The surface that the binder covers is mostly helical and mostly greasy: alanine, leucine, valine and methionine side chains make up much of it, with a few lysines and an arginine adding positive charge. It belongs to a Rap1a immunity protein domain-containing protein from Sphingomonadales, and the binder is a nanobody, a single antibody domain that grips mainly through three loops, CDR1, CDR2 and CDR3. Every structure and every binding outcome described here was computed, not measured at the bench.

Target sequence: MVRAGVLAALVAAVWAAPASAQSMRADIFLQKADALAAKGPLALLSGDMGKLKAEMRGSAEQLRAERLAAVKAGQKPVYCPPAQQGNLGVSEILDHFRSIPVAERSRMTTKDAFKRLMMKKYPCPA

Starting nanobody: DVQLVESGGGLVQPGGSLRLSCAYSGSSNTSYAIDWYRQAPGKERELVAGITRLVGVPADSTNYADSVKGRFTISRDSAKNTVYLQMNSLKPEDTAVYYCNADIVIRGKFYTYWGQGTQVTVSS

This is the structural model for those sequences.
């Protein structure tokens, strides 16, 4: 008799692990960003640079999708950016992460920290 | 503040060509990586091509997505602070909004910028 529960557990762990391994805590994101800055221009060739860029891009895409879904459902979105895209400087993003108390940073994802910045920068009308 | 300005998108028939430009409004004597991404309707955004220039290193580093190798060429003109994506042998599958993204090093600090996107449509 084959134990289906064992196979299901292994499959579930495999599926969850890659996605969970790609989600980064805000304190770890900031630590890695600071380490890359210390490498100077050579950081542009680092694989860690690519990983951090992918993390921020994924966070922004998820937040955008959530905001658009709320609007489509007739719900108030959590932030209201202008119609034209603005650029955020890396220093503005990292300064925001640094402004979050260390204990709190360790309990939140990079997406959550970025969401807080978007809510502060682009509040919705009352 | 640095801005990225994309241009060169448009409508073209299959087999045609387009040249996209990404101009940045910063100092030309800086290290940077400039990448082209694209996003087709209903698909995830994907890296298309990238070029990295490091001050003091004569050769640029380039990379391409497998789907565009041999058809697309990324290059730069340092005199104009502009990176080009030459797109040849275009296919309907290349239809997407194309975005440039730059990471720039200024005085030891990193800055990242995104353009607004330019539409490329390949259809008969």
């Amino acid at each position: 008799m084959v134990r289906a529960g064992v196979l299901a557990a292994l499959v579930a762990a495999v599926w969850a692990a890659p996605a969970s391994a790609q989600s980064m805590r805000a304190d770890i994101f900031l630590q890695k960003a600071d380490a890359l800055a210390a490498k100077g221009p050579l950081a542009l060739l680092s694989g860690d640079m690519g990983k951090l860029k992918a993390e921020m891009r994924g966070s922004a895409e998820q937040l955008r999708a959530e905001r658009l879904a709320a609007v489509k459902a007739g719900q108030k979105p959590v932030y209201c950016p202008p119609a034209q895209q603005g650029n955020l400087g890396v220093s503005e993003i990292l300064d925001h992460f640094r402004s979050i108390p260390v204990a709190e940073r360790s309990r939140m994802t990079t997406k959550d920290a970025f969401k807080r910045l978007m809510m502060k920068k682009y509040p919705c009308p009352a | 503040d640095v801005q990225l300005v994309e241009s060169g998108g448009g409508l073209v028939q299959p087999g045609g060509s387009l040249r996209l430009s990404c101009a940045y409004s910063g100092s030309s004597n800086t290290s940077y990586a400039i990448d082209w991404y694209r996003q087709a309707p209903g698909k995830e955004r994907e890296l298309v091509a990238g070029i990295t220039r490091l001050v003091g290193v004569p050769a640029d580093s380039t990379n391409y997505a497998d789907s565009v190798k041999g058809r697309f060429t990324i290059s730069r003109d340092s005199a104009k602070n502009t990176v080009y994506l030459q797109m040849n042998s275009l296919k309907p599958e290349d239809t997407a909004v194309y975005y440039c993204n730059a990471d720039i090093v200024i005085r030891g600090k990193f800055y990242t910028y995104w353009g607004q996107g330019t539409q490329v449509t390949v259809s008969s």

Residues are numbered sequentially along each chain as shown, not by an antibody scheme. On the target, the helical part of the surface comprises Ala33, Leu36, Ala37, Pro41, Leu42, Ala43, Leu44, Leu45, Met49, Leu52, Lys53, Met56, Arg57, Val90 and Ser91, while Gly40 and Asn87 lie in loops. The starting nanobody had no reliably predicted placement on the target. Each variant was built on the baseline, meaning the best design up to that point, and was compared with it.

After p.Lys109Glu + p.Phe110Leu + p.Thr112Asp, the binder was predicted to hold on to the target more loosely than the baseline did. All three swaps lay in CDR3. They reversed one charge, replaced an aromatic ring with a smaller aliphatic chain and added a second acid. Neither design could be placed with confidence, so no contact explains the result. The starting design remained the baseline.

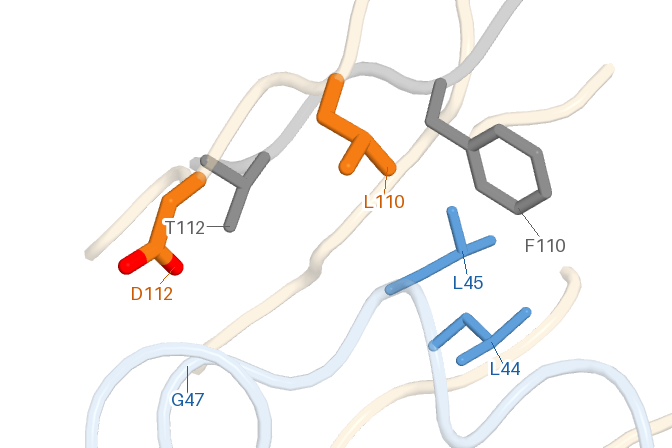
Close-up of p.Phe110Leu and p.Thr112Asp, with old side chains in gray, new ones in orange and the target's Leu44, Leu45 and Gly47 in blue. Only one of the repeated predictions is pictured each time, with dashes for its possible hydrogen bonds; the text counts only contacts that most of the models share.

In our computational screen, p.Thr30Ile + p.Lys109Glu + p.Thr112Asp was predicted to weaken binding. The CDR1 swap exchanged a small polar side chain for a greasy one, while the two CDR3 swaps again brought in acids. The position of the binder stayed uncertain before and after, which leaves the separate effects unresolved. The baseline did not change.

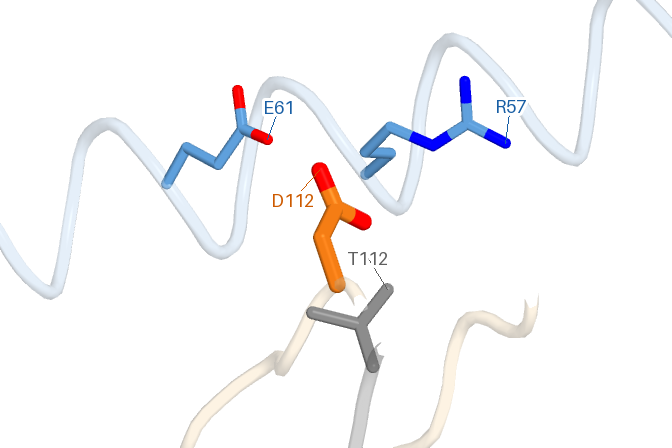
Close-up of p.Thr112Asp, with the target's Arg57 and Glu61 drawn.

Given p.Phe110Leu alone, the variant was expected to fall short of the baseline in binding the target. This CDR3 swap kept the side chain apolar but removed its aromatic ring. That loss may have mattered, although with no dependable model of either interface the contacts could not confirm it. Phe110 was retained.

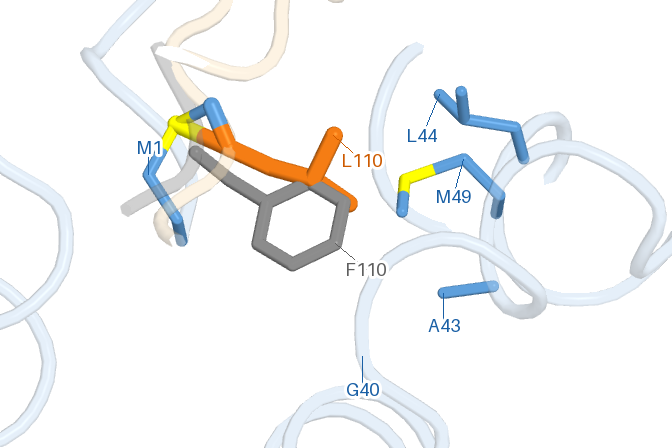
Close-up of p.Phe110Leu, with the target's Met1, Gly40, Ala43, Leu44 and Met49 drawn.

After p.Ser31Arg + p.Tyr32Gln + p.Tyr111His, the binder was predicted to hold on less tightly than the baseline did. The first two swaps, in CDR1, added a positive charge and removed an aromatic ring; the third, in CDR3, exchanged tyrosine for the more polar histidine. No trustworthy contacts were available for either design, so the loss cannot be assigned to one of them. The baseline stood.

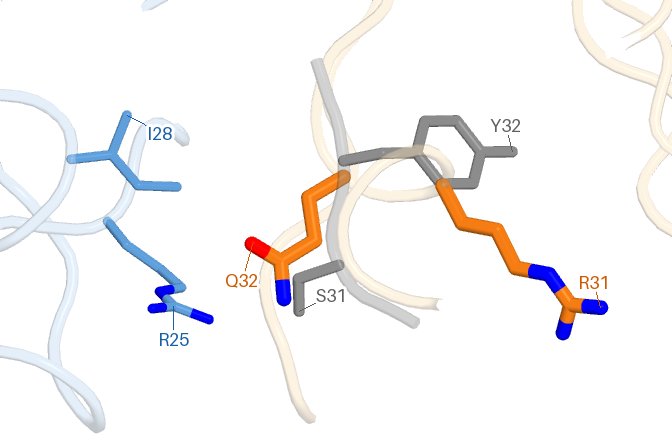
Close-up of p.Ser31Arg and p.Tyr32Gln, with the target's Arg25 and Ile28 drawn.

In our computational screen, p.Tyr32Glu + p.Ala33Phe + p.Thr112Lys was predicted to weaken binding. CDR1 gained an acid and a bulky aromatic ring, and CDR3 gained a positive charge. The binder's placement was still unsettled in both designs, and the contacts offered no explanation. The starting design was carried forward once more.

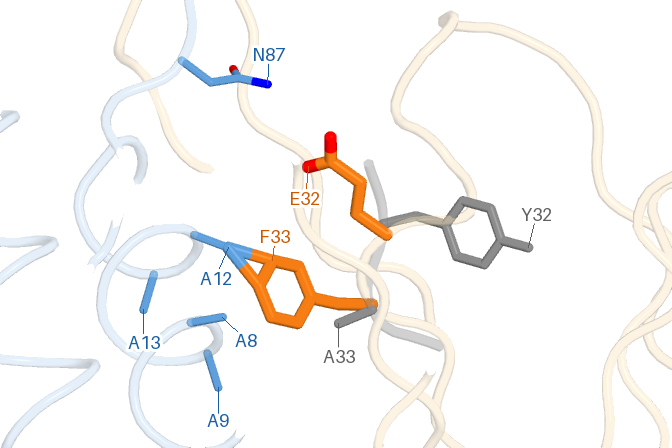
Close-up of p.Tyr32Glu and p.Ala33Phe, with the target's Ala8, Ala9, Ala12, Ala13 and Asn87 drawn.

Given p.Asp35Ile, the variant was expected to surpass the baseline in binding the target. This single CDR1 swap replaced an acid with a branched, greasy side chain. Asp35 had no dependable contacts to compare, and Ile35 made only a marginal one, with the target's Lys53. So slight a touch does not explain the gain. The variant became the new baseline.

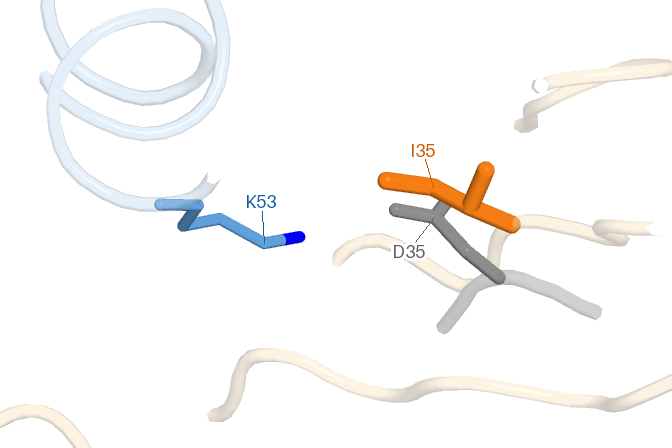
Close-up of p.Asp35Ile, with the target's Lys53 drawn.

After p.Ser31Tyr + p.Val105Leu + p.Phe110Tyr, the binder was predicted to hold on to the target far more loosely than the baseline did. In the baseline, Ser31 in CDR1 lightly met the target's Pro41 and Leu44. In CDR3, Val105 rested against the same two residues, and Phe110 lay against Ala43, Leu44 and Met49. None of these contacts could be modelled reliably in the variant. Tyrosine's added hydroxyl may have suited Phe110's greasy surroundings poorly, but the three swaps were not separated. The Ile35 design stayed as the baseline.

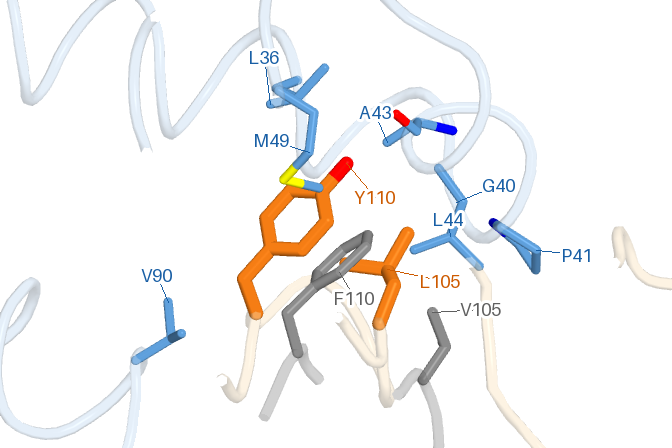
Close-up of p.Val105Leu and p.Phe110Tyr, with the target's Leu36, Gly40, Pro41, Ala43, Leu44, Met49 and Val90 drawn.

In our computational screen, p.Gly108Trp was predicted to weaken binding greatly. Gly108, in CDR3, had made no lasting contact with the target, and Trp108 gave no interface that could be trusted. The likeliest reason is size: the largest side chain replaced the smallest, perhaps with no room for it. Gly108 was kept.

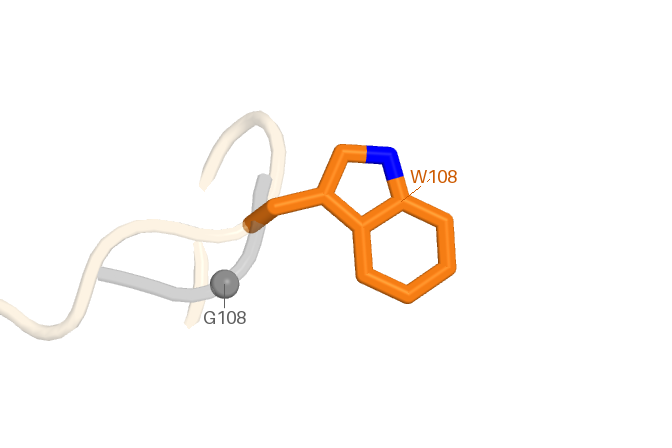
Close-up of p.Gly108Trp, where no target residue is close enough to be drawn.

Given p.Arg53His + p.Leu54Phe + p.Thr112Trp, the variant was expected to surpass the baseline by a wide margin. In CDR2, Arg53 had made no steady contact, whereas His53 grazed the target's Leu44. Phe54 stayed against Pro41 and Leu45 but gave up Leu54's contact with Leu44. In CDR3, Thr112 had only brushed Asn87 and Val90; Trp112 lay firmly against Met49, Leu52, Lys53, Met56 and Val90. The binder also shifted, so that Phe110 exchanged Ala43 and Leu44 for Ala33 and Leu36. The broad, apolar ring of Trp112 probably contributed, although the swaps were made together and the shift blurs their shares. This variant replaced the baseline.

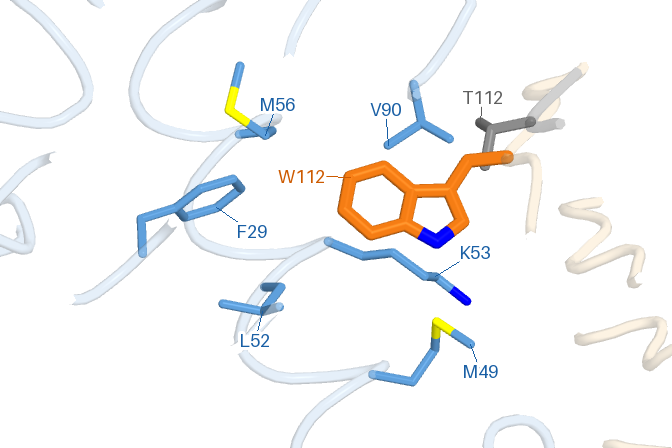
Close-up of p.Thr112Trp, with the target's Phe29, Met49, Leu52, Lys53, Met56 and Val90 drawn.

After p.Thr52Phe + p.Phe54Met + p.Phe110Asp, the binder was predicted to hold on far less tightly than the baseline did. Before the swaps, CDR2's Thr52 had lain against the target's Leu44 and Leu45, and Phe54 against Pro41 and Leu45. In CDR3, Phe110 had been surrounded by Ala33, Leu36, Ala37, Met49 and Val90. No reliable interface remained. A charged aspartate probably fitted that greasy pocket badly, but its effect was not isolated. The baseline was unchanged.

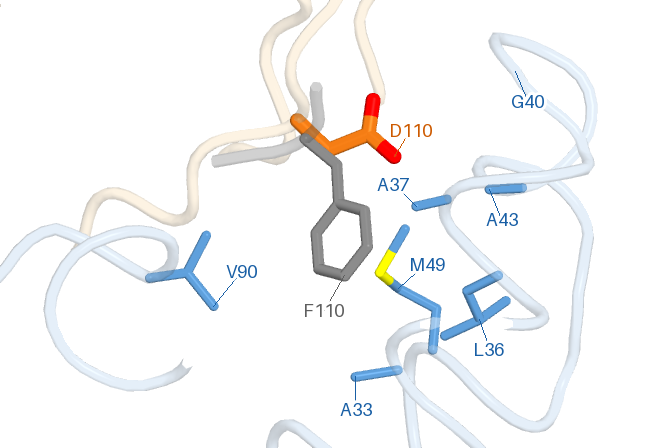
Close-up of p.Phe110Asp, with the target's Ala33, Leu36, Ala37, Gly40, Ala43, Met49 and Val90 drawn.

In our computational screen, p.Phe110Trp was predicted to weaken binding. This CDR3 swap kept an aromatic ring but made it larger. Trp110 still lay against the target's Leu36, Ala37 and Met49, but Phe110's contacts with Ala33 and Val90 were gone. The larger ring seems to have filled the pocket less well. Phe110 was carried forward.

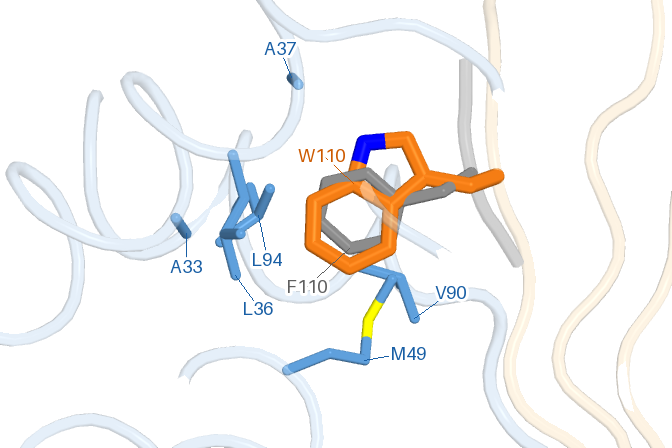
Close-up of p.Phe110Trp, with the target's Ala33, Leu36, Ala37, Met49, Val90 and Leu94 drawn.

Given p.Ser31Glu + p.His53Phe + p.Phe54Leu, the variant was expected to fall far short of the baseline in binding the target. Ser31 in CDR1 had lightly touched the target's Pro41 and Leu44, CDR2's His53 had grazed Leu44, and its neighbour Phe54 had rested on Pro41 and Leu45. All of these contacts lost their confident model. Glu31 placed a charge near apolar residues, a plausible handicap, but the CDR2 swaps may have contributed as much. The baseline held.

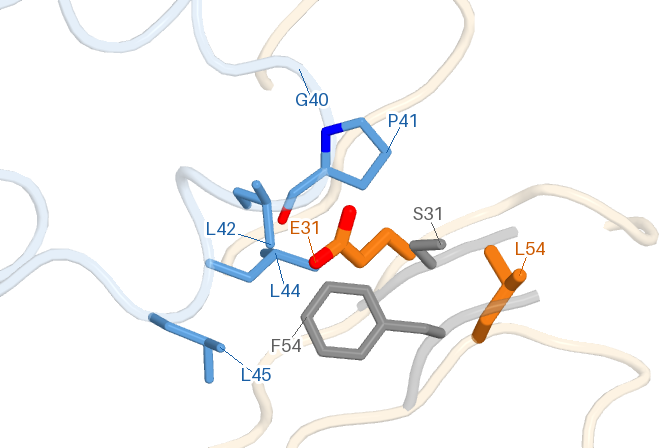
Close-up of p.Ser31Glu and p.Phe54Leu, with the target's Gly40, Pro41, Leu42, Leu44 and Leu45 drawn.

After p.Phe54Gly + p.Phe110His + p.Tyr113His, the binder was predicted to hold on to the target much more loosely than the baseline did. Phe54, in CDR2, had covered the target's Pro41 and Leu45; Phe110, in CDR3, had filled the pocket lined by Ala33, Leu36, Ala37, Met49 and Val90; and Tyr113, also in CDR3, had brushed Asn87. The variant had no dependable placement. Removing two greasy aromatic side chains together probably cost apolar contact, though no single swap can be blamed. The baseline remained in place.

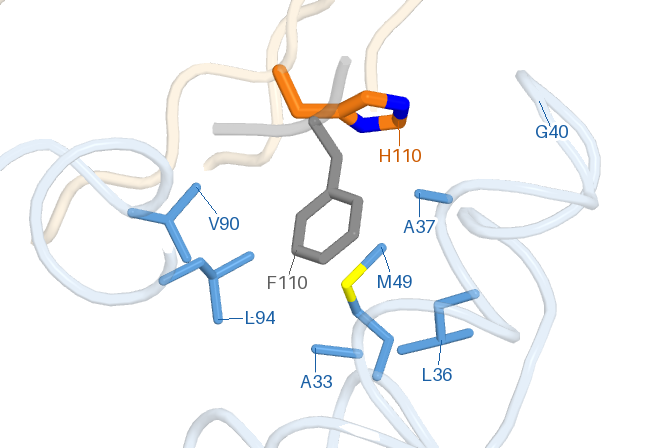
Close-up of p.Phe110His, with the target's Ala33, Leu36, Ala37, Gly40, Met49, Val90 and Leu94 drawn.

In our computational screen, p.Asp103Thr was predicted to weaken binding greatly. Asp103, in CDR3, had lain against the target's Lys53 and formed a salt bridge with it. Thr103 kept a hydrogen bond to Lys53 and gained contacts with Leu44 and Met49, but it could not replace the charge pairing, which probably accounts for some of the loss. The binder also shifted: Phe110 gave up Ala33 for Ala43, and Tyr113 settled against Asn87. Asp103 was kept.

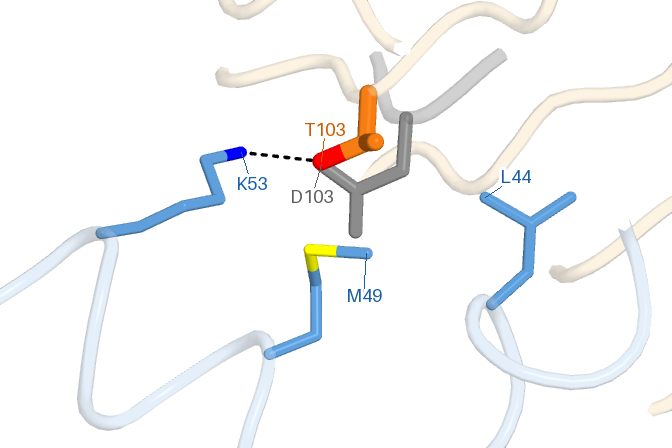
Close-up of p.Asp103Thr, with the target's Leu44, Met49 and Lys53 drawn.

Given p.Gly108Asn + p.Tyr111Gly + p.Tyr113Phe, the variant was expected to surpass the baseline in binding the target. All three swaps were in CDR3. Asn108 touched the target's Ala37 as lightly as Gly108 had. Gly111 kept a faint contact with Val90 but lost the one with Ser91. Phe113 lay more fully against Asn87 than Tyr113 had, and the unchanged Asp103 added a contact with Met49. These modest changes fit a gain without showing which swap produced it. The variant became the baseline.

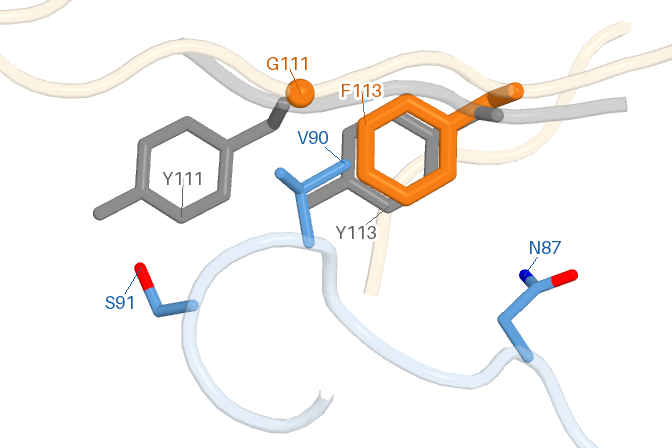
Close-up of p.Tyr111Gly and p.Tyr113Phe, with the target's Asn87, Val90 and Ser91 drawn.

After p.Asp103Trp, the binder was predicted to hold on far more loosely than the baseline did. Asp103 had contacted the target's Met49 and Lys53 and formed a salt bridge with the lysine. No reliable interface was modelled with Trp103. The swap removed the negative charge that paired with Lys53 and introduced much more bulk, either of which could have been harmful. The baseline was not replaced.

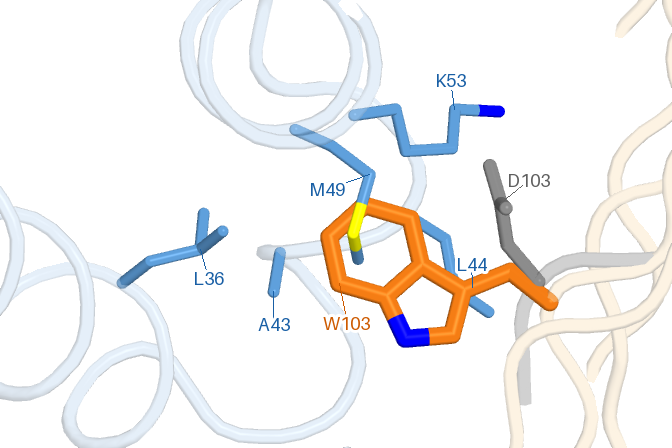
Close-up of p.Asp103Trp, with the target's Leu36, Ala43, Leu44, Met49 and Lys53 drawn.

The best design overall was therefore the one carrying Ile35, His53, Phe54, Trp112, Asn108, Gly111 and Phe113. It was predicted to bind far better than the starting nanobody, and its modelled interface was a confident one.

Final nanobody: DVQLVESGGGLVQPGGSLRLSCAYSGSSNTSYAIIWYRQAPGKERELVAGITHFVGVPADSTNYADSVKGRFTISRDSAKNTVYLQMNSLKPEDTAVYYCNADIVIRNKFGWFWGQGTQVTVSS

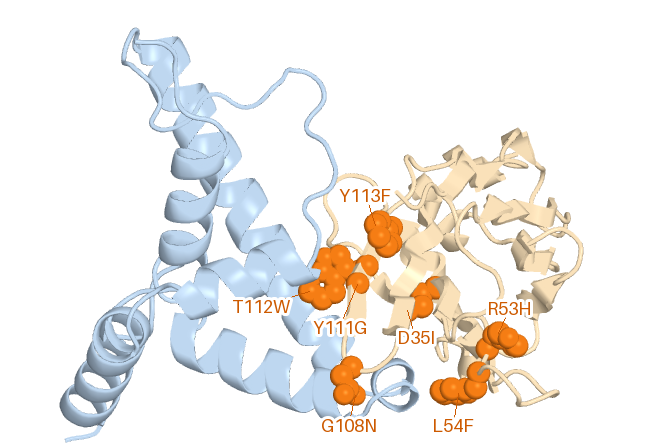
The whole final complex, with the target in pale blue, the binder in pale orange and the side chains that differ from the start as orange spheres.

The predictions favored a binder that covered this target's greasy helical surface with well-fitted apolar side chains and matched its exposed lysine with an acid. At the centre was Phe110, set among the target's Ala33, Leu36, Ala37, Met49 and Val90. Leucine and tryptophan each did worse there when tested alone, the leucine before any reliable interface existed. Tyrosine, aspartate and histidine appeared only in losing combinations. A mid-sized, purely apolar aromatic ring was thus the best-supported choice.

Trp112 spread across Met49, Leu52, Lys53, Met56 and Val90, and it arrived with the largest predicted gain, though alongside two other swaps. Aspartate and lysine at that position occurred only in weaker variants, also in combination. Asp103 had the clearest polar role: both single replacements, threonine and tryptophan, were predicted to be much worse, which favored keeping a negative charge opposite the target's Lys53. Asn101 added a hydrogen bond to the same lysine but was never varied.

Around this core, Phe54 and Thr52 covered the Pro41, Leu44 and Leu45 region, Val105 lay against Gly40, Pro41 and Leu44, and Phe113 met Asn87. Changes to these residues were tested only in groups, so their individual value is less certain. At position 108, tryptophan was best avoided, while asparagine was accepted within an improved combination. Ile35 helped when introduced alone, for reasons the contacts left open. One feature called for caution: the binder's Arg45 lay against the target's Arg57, placing like charges close together, and no variant tested an alternative.